# Reviewing a nanobody against a bacterial RidA family protein

A proline in a surface loop is the most distinctive residue of this site on the target, a bacterial RidA family protein. A leucine follows it, and a nearby helix presents small hydrophobic side chains among acidic ones.

Target sequence: MTNLKAPTPVGPYSMFRYLSNKTNWTMAGSIPIDPLSGKLNNDTVEDEVNQVFDNIEAVLAENDKTLKDIGKFTVFLMDLSYTPLVNAEIEKRIKGAYPARSTIQVAGLPMGSRVEIECLG

Starting nanobody: QVQLVESGGGMVQPGGSLRLSCAASGFSIKKYMLSWVRRAPGKGPEWVSTINVYGSRTNYADSVKGRFTISRDNAKNTLYLQMNSLKPEDTALYYCAAINIQYMTHHWGQGTQVTVSS

Here is the predicted structure of the unmutated complex.
Amino acid sequence: MTNLKAPTPVGPYSMFRYLSNKTNWTMAGSIPIDPLSGKLNNDTVEDEVNQVFDNIEAVLAENDKTLKDIGKFTVFLMDLSYTPLVNAEIEKRIKGAYPARSTIQVAGLPMGSRVEIECLG
Amino acid sequence: QVQLVESGGGMVQPGGSLRLSCAASGFSIKKYMLSWVRRAPGKGPEWVSTINVYGSRTNYADSVKGRFTISRDNAKNTLYLQMNSLKPEDTALYYCAAINIQYMTHHWGQGTQVTVSS
């Protein structure tokens, strides 16, 4: 397994970046990529939502943050009918004092994702 | 200096159980999603299970669902795989991985051999 390499970033962006004040931060939009295989976890929309949040938690943890440090979510969905799935997952993981939020239906997302979520704090 | 070391492998009869451990040193597992991956003789790597950063969500390959349980103990800096109802098809070298999603660079162990045969 020592020869298994993760995919390199596809484009010119960072997953996590502090703003110029070095206190506030932003993240790239997270899509439901399984970080080990590099493939989408997309059998169902619920699988996509769960994977997106697991990925967000991991990026935050790598930068000494938790979900409680998020000030705002921007939620991009291929169909707004997926909104209850996102709501349910936020309620499970954050349990009150919820971030600000925008939820938007889009015409397309990378790799055929149905869910993408961007965070800042 | 960063290291993952698997242990707990061995020979077991079909239907038996084993518990694998993966001890981390040189870094804290609490920052990472963790996975088990296995490689059977003559085959490529096969994902087995993943546990999220907080330990609140687990995922399993269909071939092991209901028989294997992944868990983590952040205080002991250790990942576990409880393997029950073992089958000959589970024979493989089992690796643990700590997933660095921000840069897609992962830490891997050396593997522990599991052999299931009569």

Numbering is sequential along each chain and follows no antibody scheme. Every structure and binding effect here, however plausible, is computed rather than measured. Each trial edits the reference, the best design so far, which at first is the starting nanobody.

## Trial 1: p.Tyr32Arg and p.Met33Leu

Computed for p.Tyr32Arg with p.Met33Leu: far weaker binding to the target. In the reference's CDR1, Tyr32 only grazes target Glu62, while Met33 rests against target Pro35, Asp54 and Ala58. The variant has no reliable pose, and neither edit can be blamed alone.

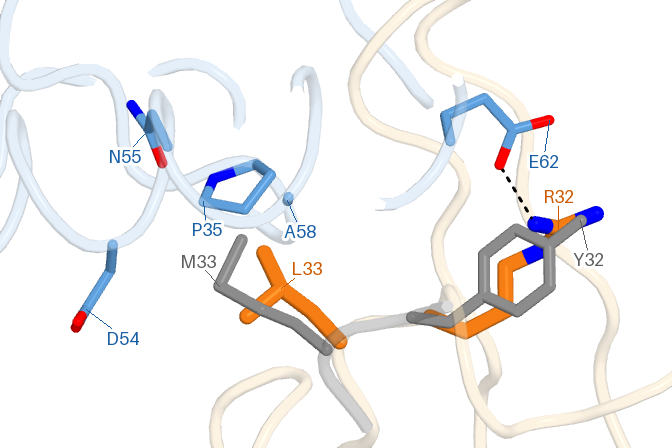
The edits p.Tyr32Arg and p.Met33Leu, with old side chains gray, new ones orange, and target Pro35, Asp54, Ala58 and Glu62 blue. Dashes in these pictures mark polar contacts in a single prediction; some don't hold up in repeat predictions, and the text doesn't count them.

## Trial 2: p.Ile99Met and p.Gln102Tyr

The modelled interaction of the p.Ile99Met, p.Gln102Tyr variant loses much strength against the reference. In CDR3, Ile99 lies against target Pro35. Binder Gln102 touches target Met15 and hydrogen-bonds to Asn63 and, through its backbone, Glu62. An aromatic ring may fit this polar arrangement poorly, but the new contacts are uncertain.

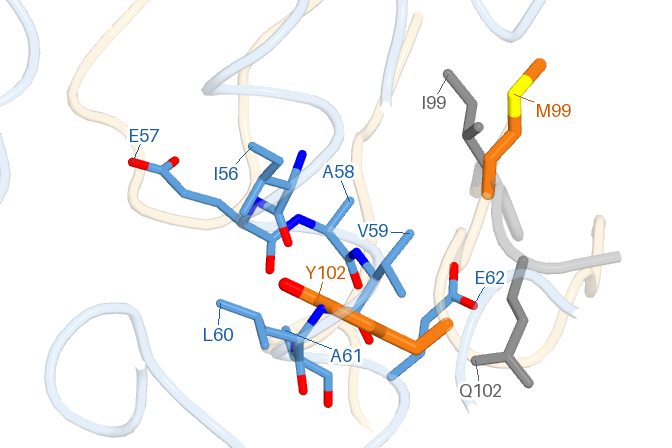
The edits p.Ile99Met and p.Gln102Tyr, laid onto the reference pose beside target Ile56 through Glu62.

## Trial 3: p.Met33Tyr and p.Gln102Arg

The verdict on p.Met33Tyr with p.Gln102Arg is greatly reduced predicted binding. Both edits enlarge contacting side chains, one facing target Pro35 and Ala58, the other Asn63. Crowding is plausible, though no dependable pose confirms it.

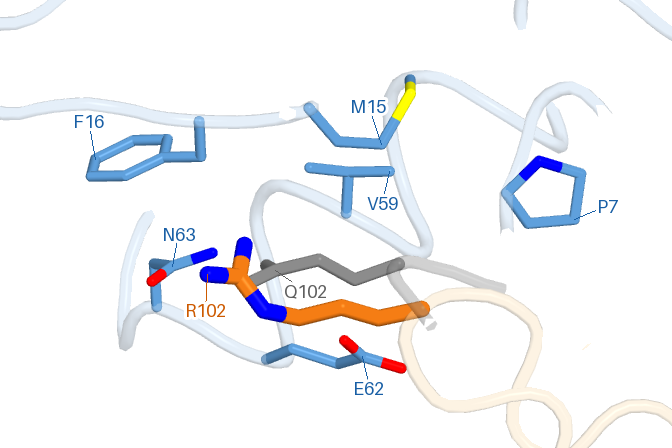
The edit p.Gln102Arg with target Met15, Phe16, Glu62 and Asn63.

## Trial 4: p.Gln102Ala

Here p.Gln102Ala is examined. Predicted binding is sharply diminished by it, and the nanobody cannot be placed with confidence. Alanine retains a backbone that could bond to target Glu62 but lacks the amide and reach to engage Asn63 and Met15. This suggests that the glutamine side chain itself matters.

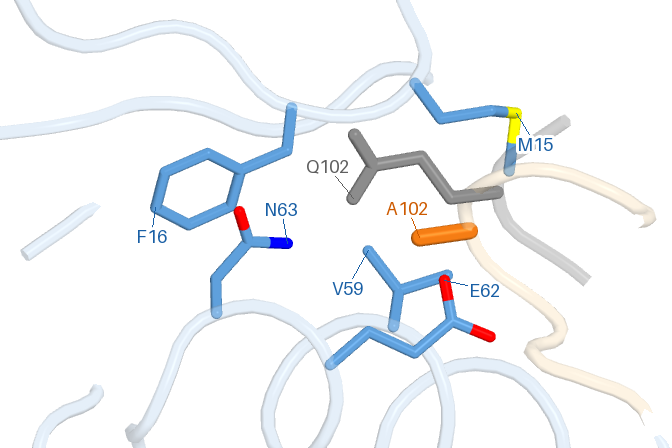
The edit p.Gln102Ala, overlaid on the reference pose near target Met15, Glu62 and Asn63.

## Trial 5: p.Asn59Asp and p.Ile99Thr

Computed for p.Asn59Asp with p.Ile99Thr: much weaker binding. Binder Asn59, in CDR2, has no lasting target contact, whereas Ile99 covers target Pro35. Threonine offers less hydrophobic surface, and aspartate adds negative charge against an acidic site. Either could contribute, and the variant's placement is unresolved.

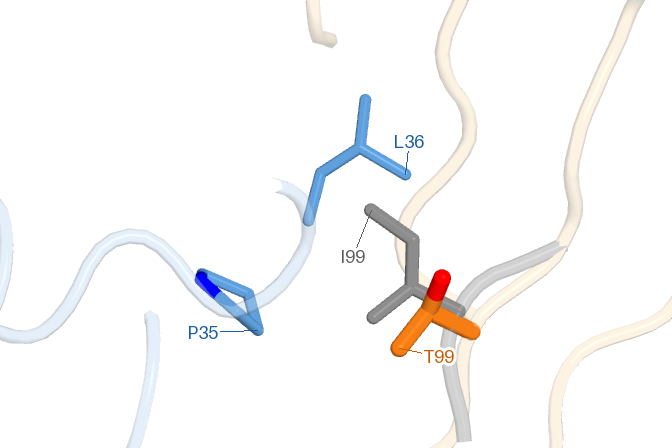
The edit p.Ile99Thr, set on the reference pose beside target Pro35 and Leu36.

## Trial 6: p.Tyr54Arg and p.Arg57Tyr

The predicted interaction of the p.Tyr54Arg, p.Arg57Tyr variant falls far below the reference in strength. In CDR2, Tyr54 leans on target Glu57, while Arg57 touches target Asn50 and forms a salt bridge with Asp54. Tyrosine cannot keep that bridge, and no trustworthy pose shows the relocated arginine replacing it.

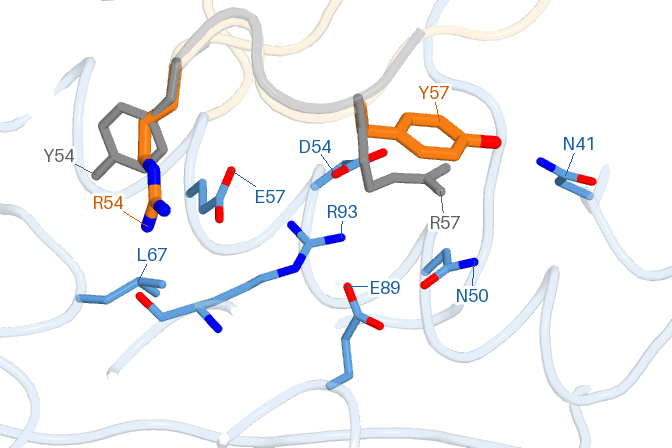
The edits p.Tyr54Arg and p.Arg57Tyr, laid onto the reference pose near target Asn50, Asp54, Glu57 and Arg93.

## Trial 7: p.His106Phe

The verdict on p.His106Phe is severely reduced predicted binding. His106, in CDR3, touches target Ala6 and hydrogen-bonds to the backbone of target Pro35. Phenylalanine keeps a ring but has no polar side-chain atom for that bond, which may explain why the variant finds no convincing pose.

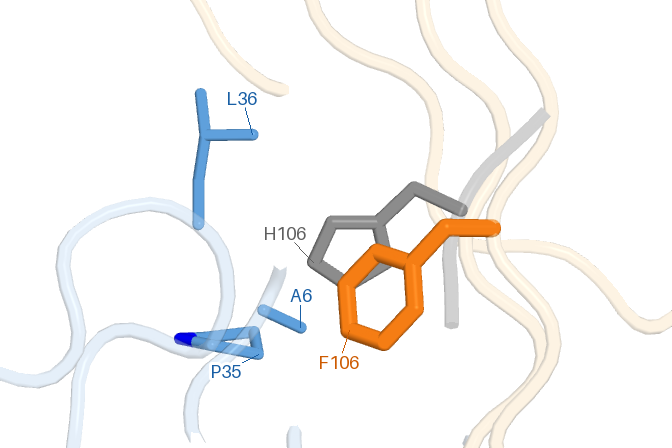
The edit p.His106Phe, overlaid on the reference pose with target Ala6, Pro35 and Leu36.

## Trial 8: p.Ser35Ile

Here p.Ser35Ile is examined. Modelled binding is greatly diminished by it. Binder Ser35, at the end of CDR1, only brushes target Leu36, so lost contact explains little. A larger, branched residue may disturb local packing, but the variant's pose is too uncertain to tell.

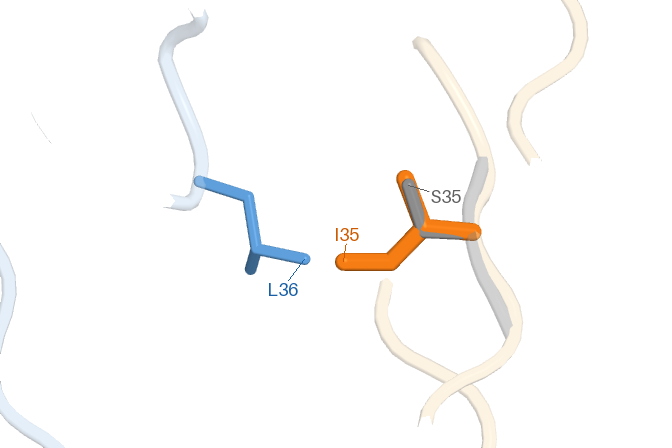
The edit p.Ser35Ile, set on the reference pose beside target Leu36.

## Trial 9: p.Arg57Tyr and p.Gln102Leu

Computed for p.Arg57Tyr with p.Gln102Leu: far weaker binding, with no settled pose. The pair removes the charge that meets target Asp54 and the amide that bonds to target Asn63. Any relief of repulsion between binder Arg57 and nearby target Arg93 appears insufficient to compensate.

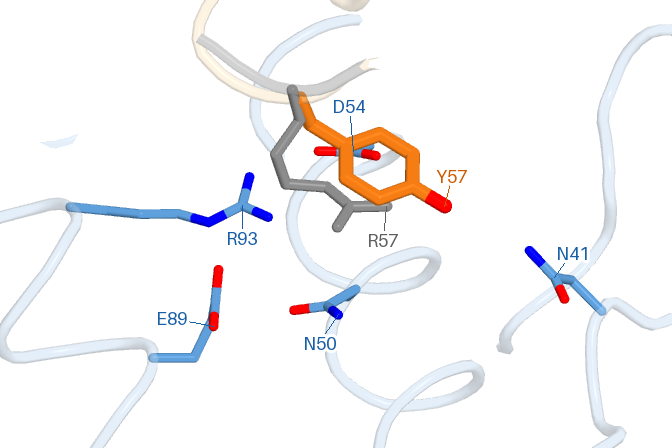
The edit p.Arg57Tyr, laid onto the reference pose near target Asn50, Asp54 and Arg93.

## Trial 10: p.Met33Asn

The interaction made by the p.Met33Asn variant is predicted to lose much of the reference's strength. Methionine spans target Pro35, Asp54 and Ala58, while asparagine's contacts cannot be assigned. A short, polar amide probably suits the nonpolar proline and alanine poorly.

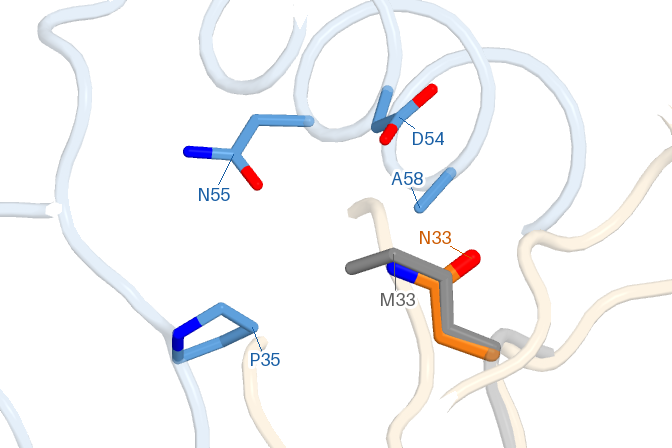
The edit p.Met33Asn, overlaid on the reference pose with target Pro35, Asp54 and Ala58.

## Trial 11: p.Lys31Arg and p.Ile101Val

The verdict on p.Lys31Arg with p.Ile101Val is greatly improved predicted binding. In CDR1, Arg31 keeps lysine's salt bridge to target Asp64 and shifts its packing from target Ala61 to Glu62. In CDR3, Val101 retains contact with target Pro35, Asn55, Ala58 and Val59, though the backbone bond to Glu62 drops out of this model. Binder His106 gains contact with target Leu36.

Arginine's broad charged group may suit the acidic end of the helix, and the smaller valine may sit more easily between loop and helix. Neither edit is tested alone, and both enter the reference.

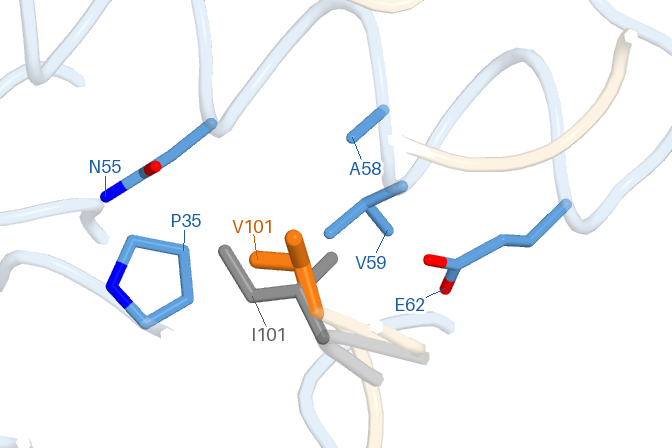
The edit p.Ile101Val among target Pro35, Asn55, Ala58, Val59 and Glu62.

## Trial 12: p.Arg57Tyr and p.Ile99Leu

Here p.Arg57Tyr and p.Ile99Leu are examined. Predicted binding is heavily diminished by them, leaving the pose in doubt. Tyrosine again forfeits the salt bridge to target Asp54, while leucine reshapes a side chain that now meets both target Pro35 and Leu36. Their effects cannot be separated.

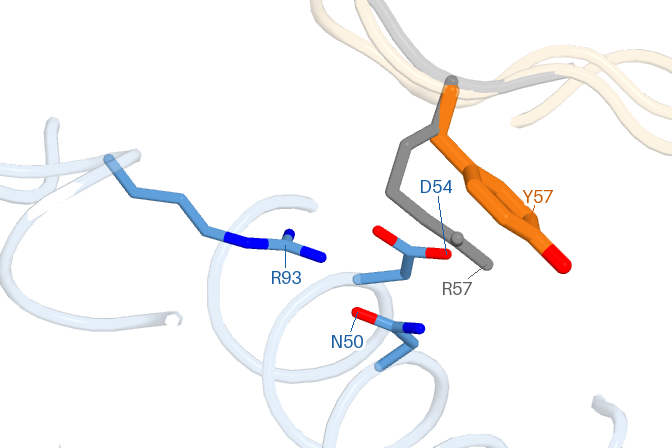
The edit p.Arg57Tyr, set on the reference pose beside target Asn50, Asp54 and Arg93.

## Trial 13: p.Tyr32Thr and p.His106Pro

Computed for p.Tyr32Thr with p.His106Pro: weaker binding. Binder position 32 has no persistent contact before or after. Pro106 loses histidine's bond to the target Pro35 backbone and only skims Leu36. Binder Met33 and framework Trp47 also lose their contacts with target Ala58 and Leu36, respectively. The missing hydrogen bond is a likely contributor, although the threonine may matter too.

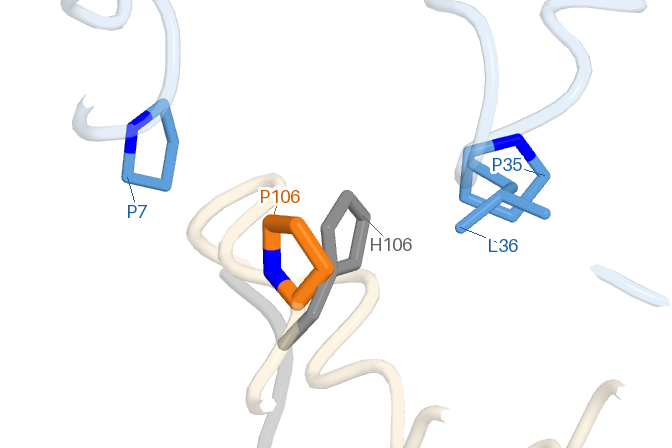
The edit p.His106Pro with target Pro7, Pro35 and Leu36.

## Trial 14: p.Tyr54Phe and p.Val101Asp

The modelled interaction of the p.Tyr54Phe, p.Val101Asp variant is far weaker than the reference's. Phenylalanine keeps the ring that meets target Glu57, whereas aspartate puts a charge where valine nestles among target Pro35, Ala58 and Val59. Burying that charge seems the likelier cause, but no reliable pose or single edit establishes it.

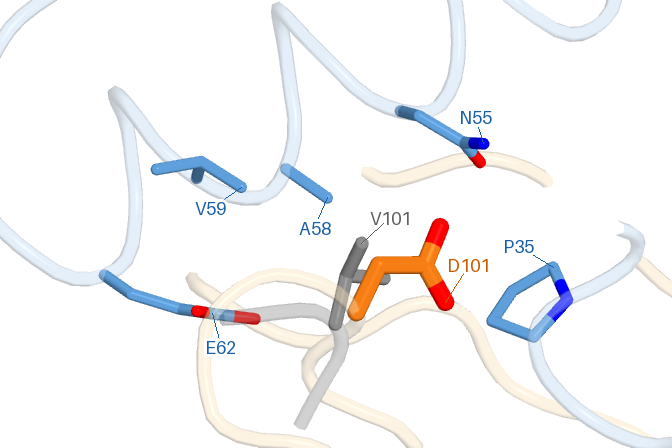
The edit p.Val101Asp, laid onto the reference pose among target Pro35, Asn55, Ala58 and Val59.

## Trial 15: p.Ile99Phe and p.Tyr103Leu

The verdict on p.Ile99Phe with p.Tyr103Leu is much reduced predicted binding, without a credible pose. Phenylalanine may be too bulky for isoleucine's place against target Pro35 and Leu36. Binder Tyr103 makes no regular target contact but could support the shape of CDR3.

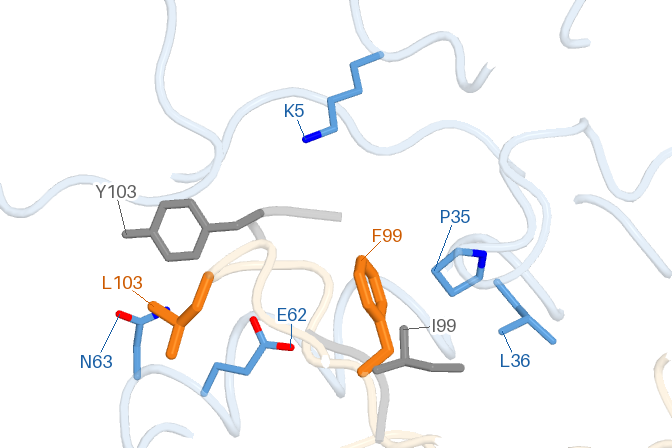
The edits p.Ile99Phe and p.Tyr103Leu, overlaid on the reference pose near target Pro35, Leu36, Glu62 and Asn63.

## Trial 16: p.Asn100Ser

Here p.Asn100Ser is examined. Predicted binding is enhanced by it. In CDR3, Asn100 hardly reaches target Glu62, whereas Ser100 hydrogen-bonds to it. The small hydroxyl group seems better placed for the carboxylate, outweighing the lost contact between binder Gln102 and target Met15. The edit joins the reference.

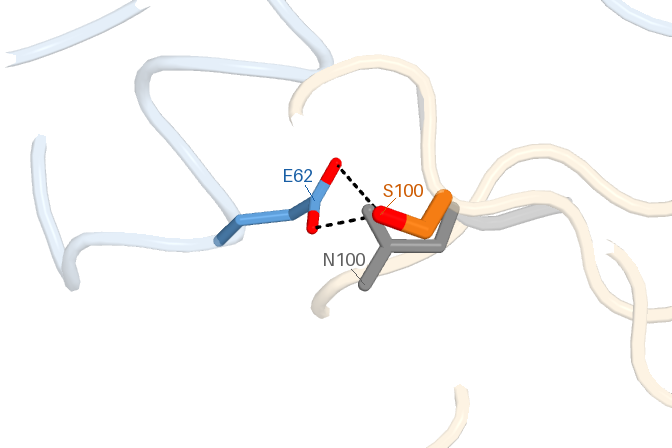
The edit p.Asn100Ser beside target Glu62.

## Trial 17: p.Val53Gln

Computed for p.Val53Gln: far weaker binding. Val53, in CDR2, sits against target Glu57, Ala58 and Ala61. This alanine-lined helix face probably suits a compact hydrophobic group better than a longer polar one, though glutamine's own contacts remain undetermined.

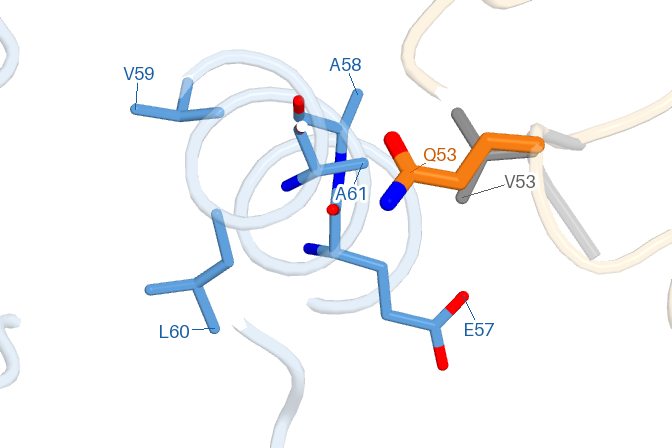
The edit p.Val53Gln, set on the reference pose against target Glu57, Ala58 and Ala61.

## Trial 18: p.Met33Ile and p.Ser56Thr

The predicted interaction of the p.Met33Ile, p.Ser56Thr variant roughly keeps the strength of the reference. Binder Ile33 holds the contact with target Ala58 but gives up Pro35, suggesting that another aliphatic residue can serve here. Position 56, in CDR2, has no stable target contact in either form. Neither edit is carried forward.

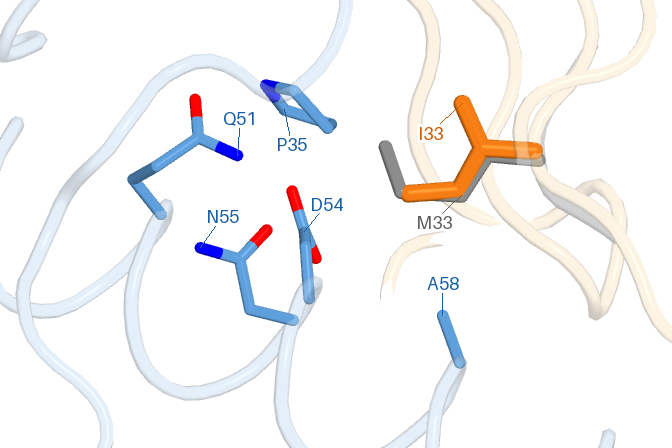
The edit p.Met33Ile with target Pro35, Asp54, Asn55 and Ala58.

## The best design

The best design carries p.Lys31Arg, p.Asn100Ser and p.Ile101Val. Its interface is confidently modelled, and its predicted binding is far better than the starting nanobody's.

Final sequence: QVQLVESGGGMVQPGGSLRLSCAASGFSIKRYMLSWVRRAPGKGPEWVSTINVYGSRTNYADSVKGRFTISRDNAKNTLYLQMNSLKPEDTALYYCAAISVQYMTHHWGQGTQVTVSS

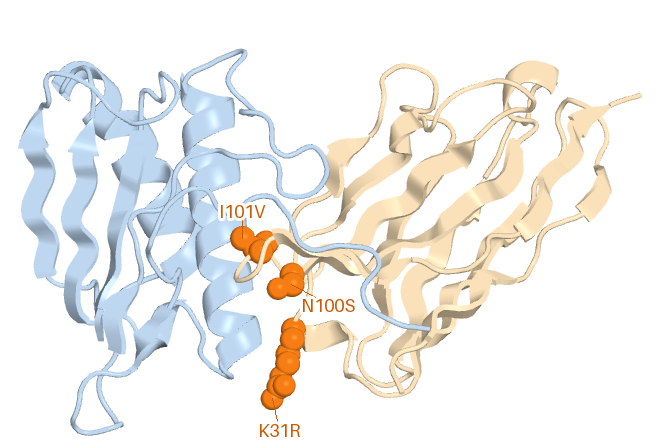
The whole final complex, with the target pale blue, the binder pale orange and the edited side chains as orange spheres.

## What this target wants

The predictions favor hydrophobic cover for target Pro35 and Leu36, supplied by binder Met33, Ile99, Val101 and Met104 and framework Trp47 and Trp108, with His106 bonding to the loop's backbone. Around target Ala58, they favor compact valines at binder positions 53 and 101, and methionine or isoleucine at 33.

The surrounding polar residues call for matching partners: binder Arg31 for target Asp64, Ser100 for Glu62, and Gln102 for Asn63 and Glu62. Binder Arg57, paired with target Asp54, also looks worth keeping, although it and Ile99 are only edited alongside other positions.

The predictions disfavor stripping the hydrogen-bonding side chains from binder positions 102 and 106, placing polar amides at 33 or 53, and replacing Ser35 with a bulky residue such as isoleucine. Less certainly, they also argue against negative charge at binder position 101.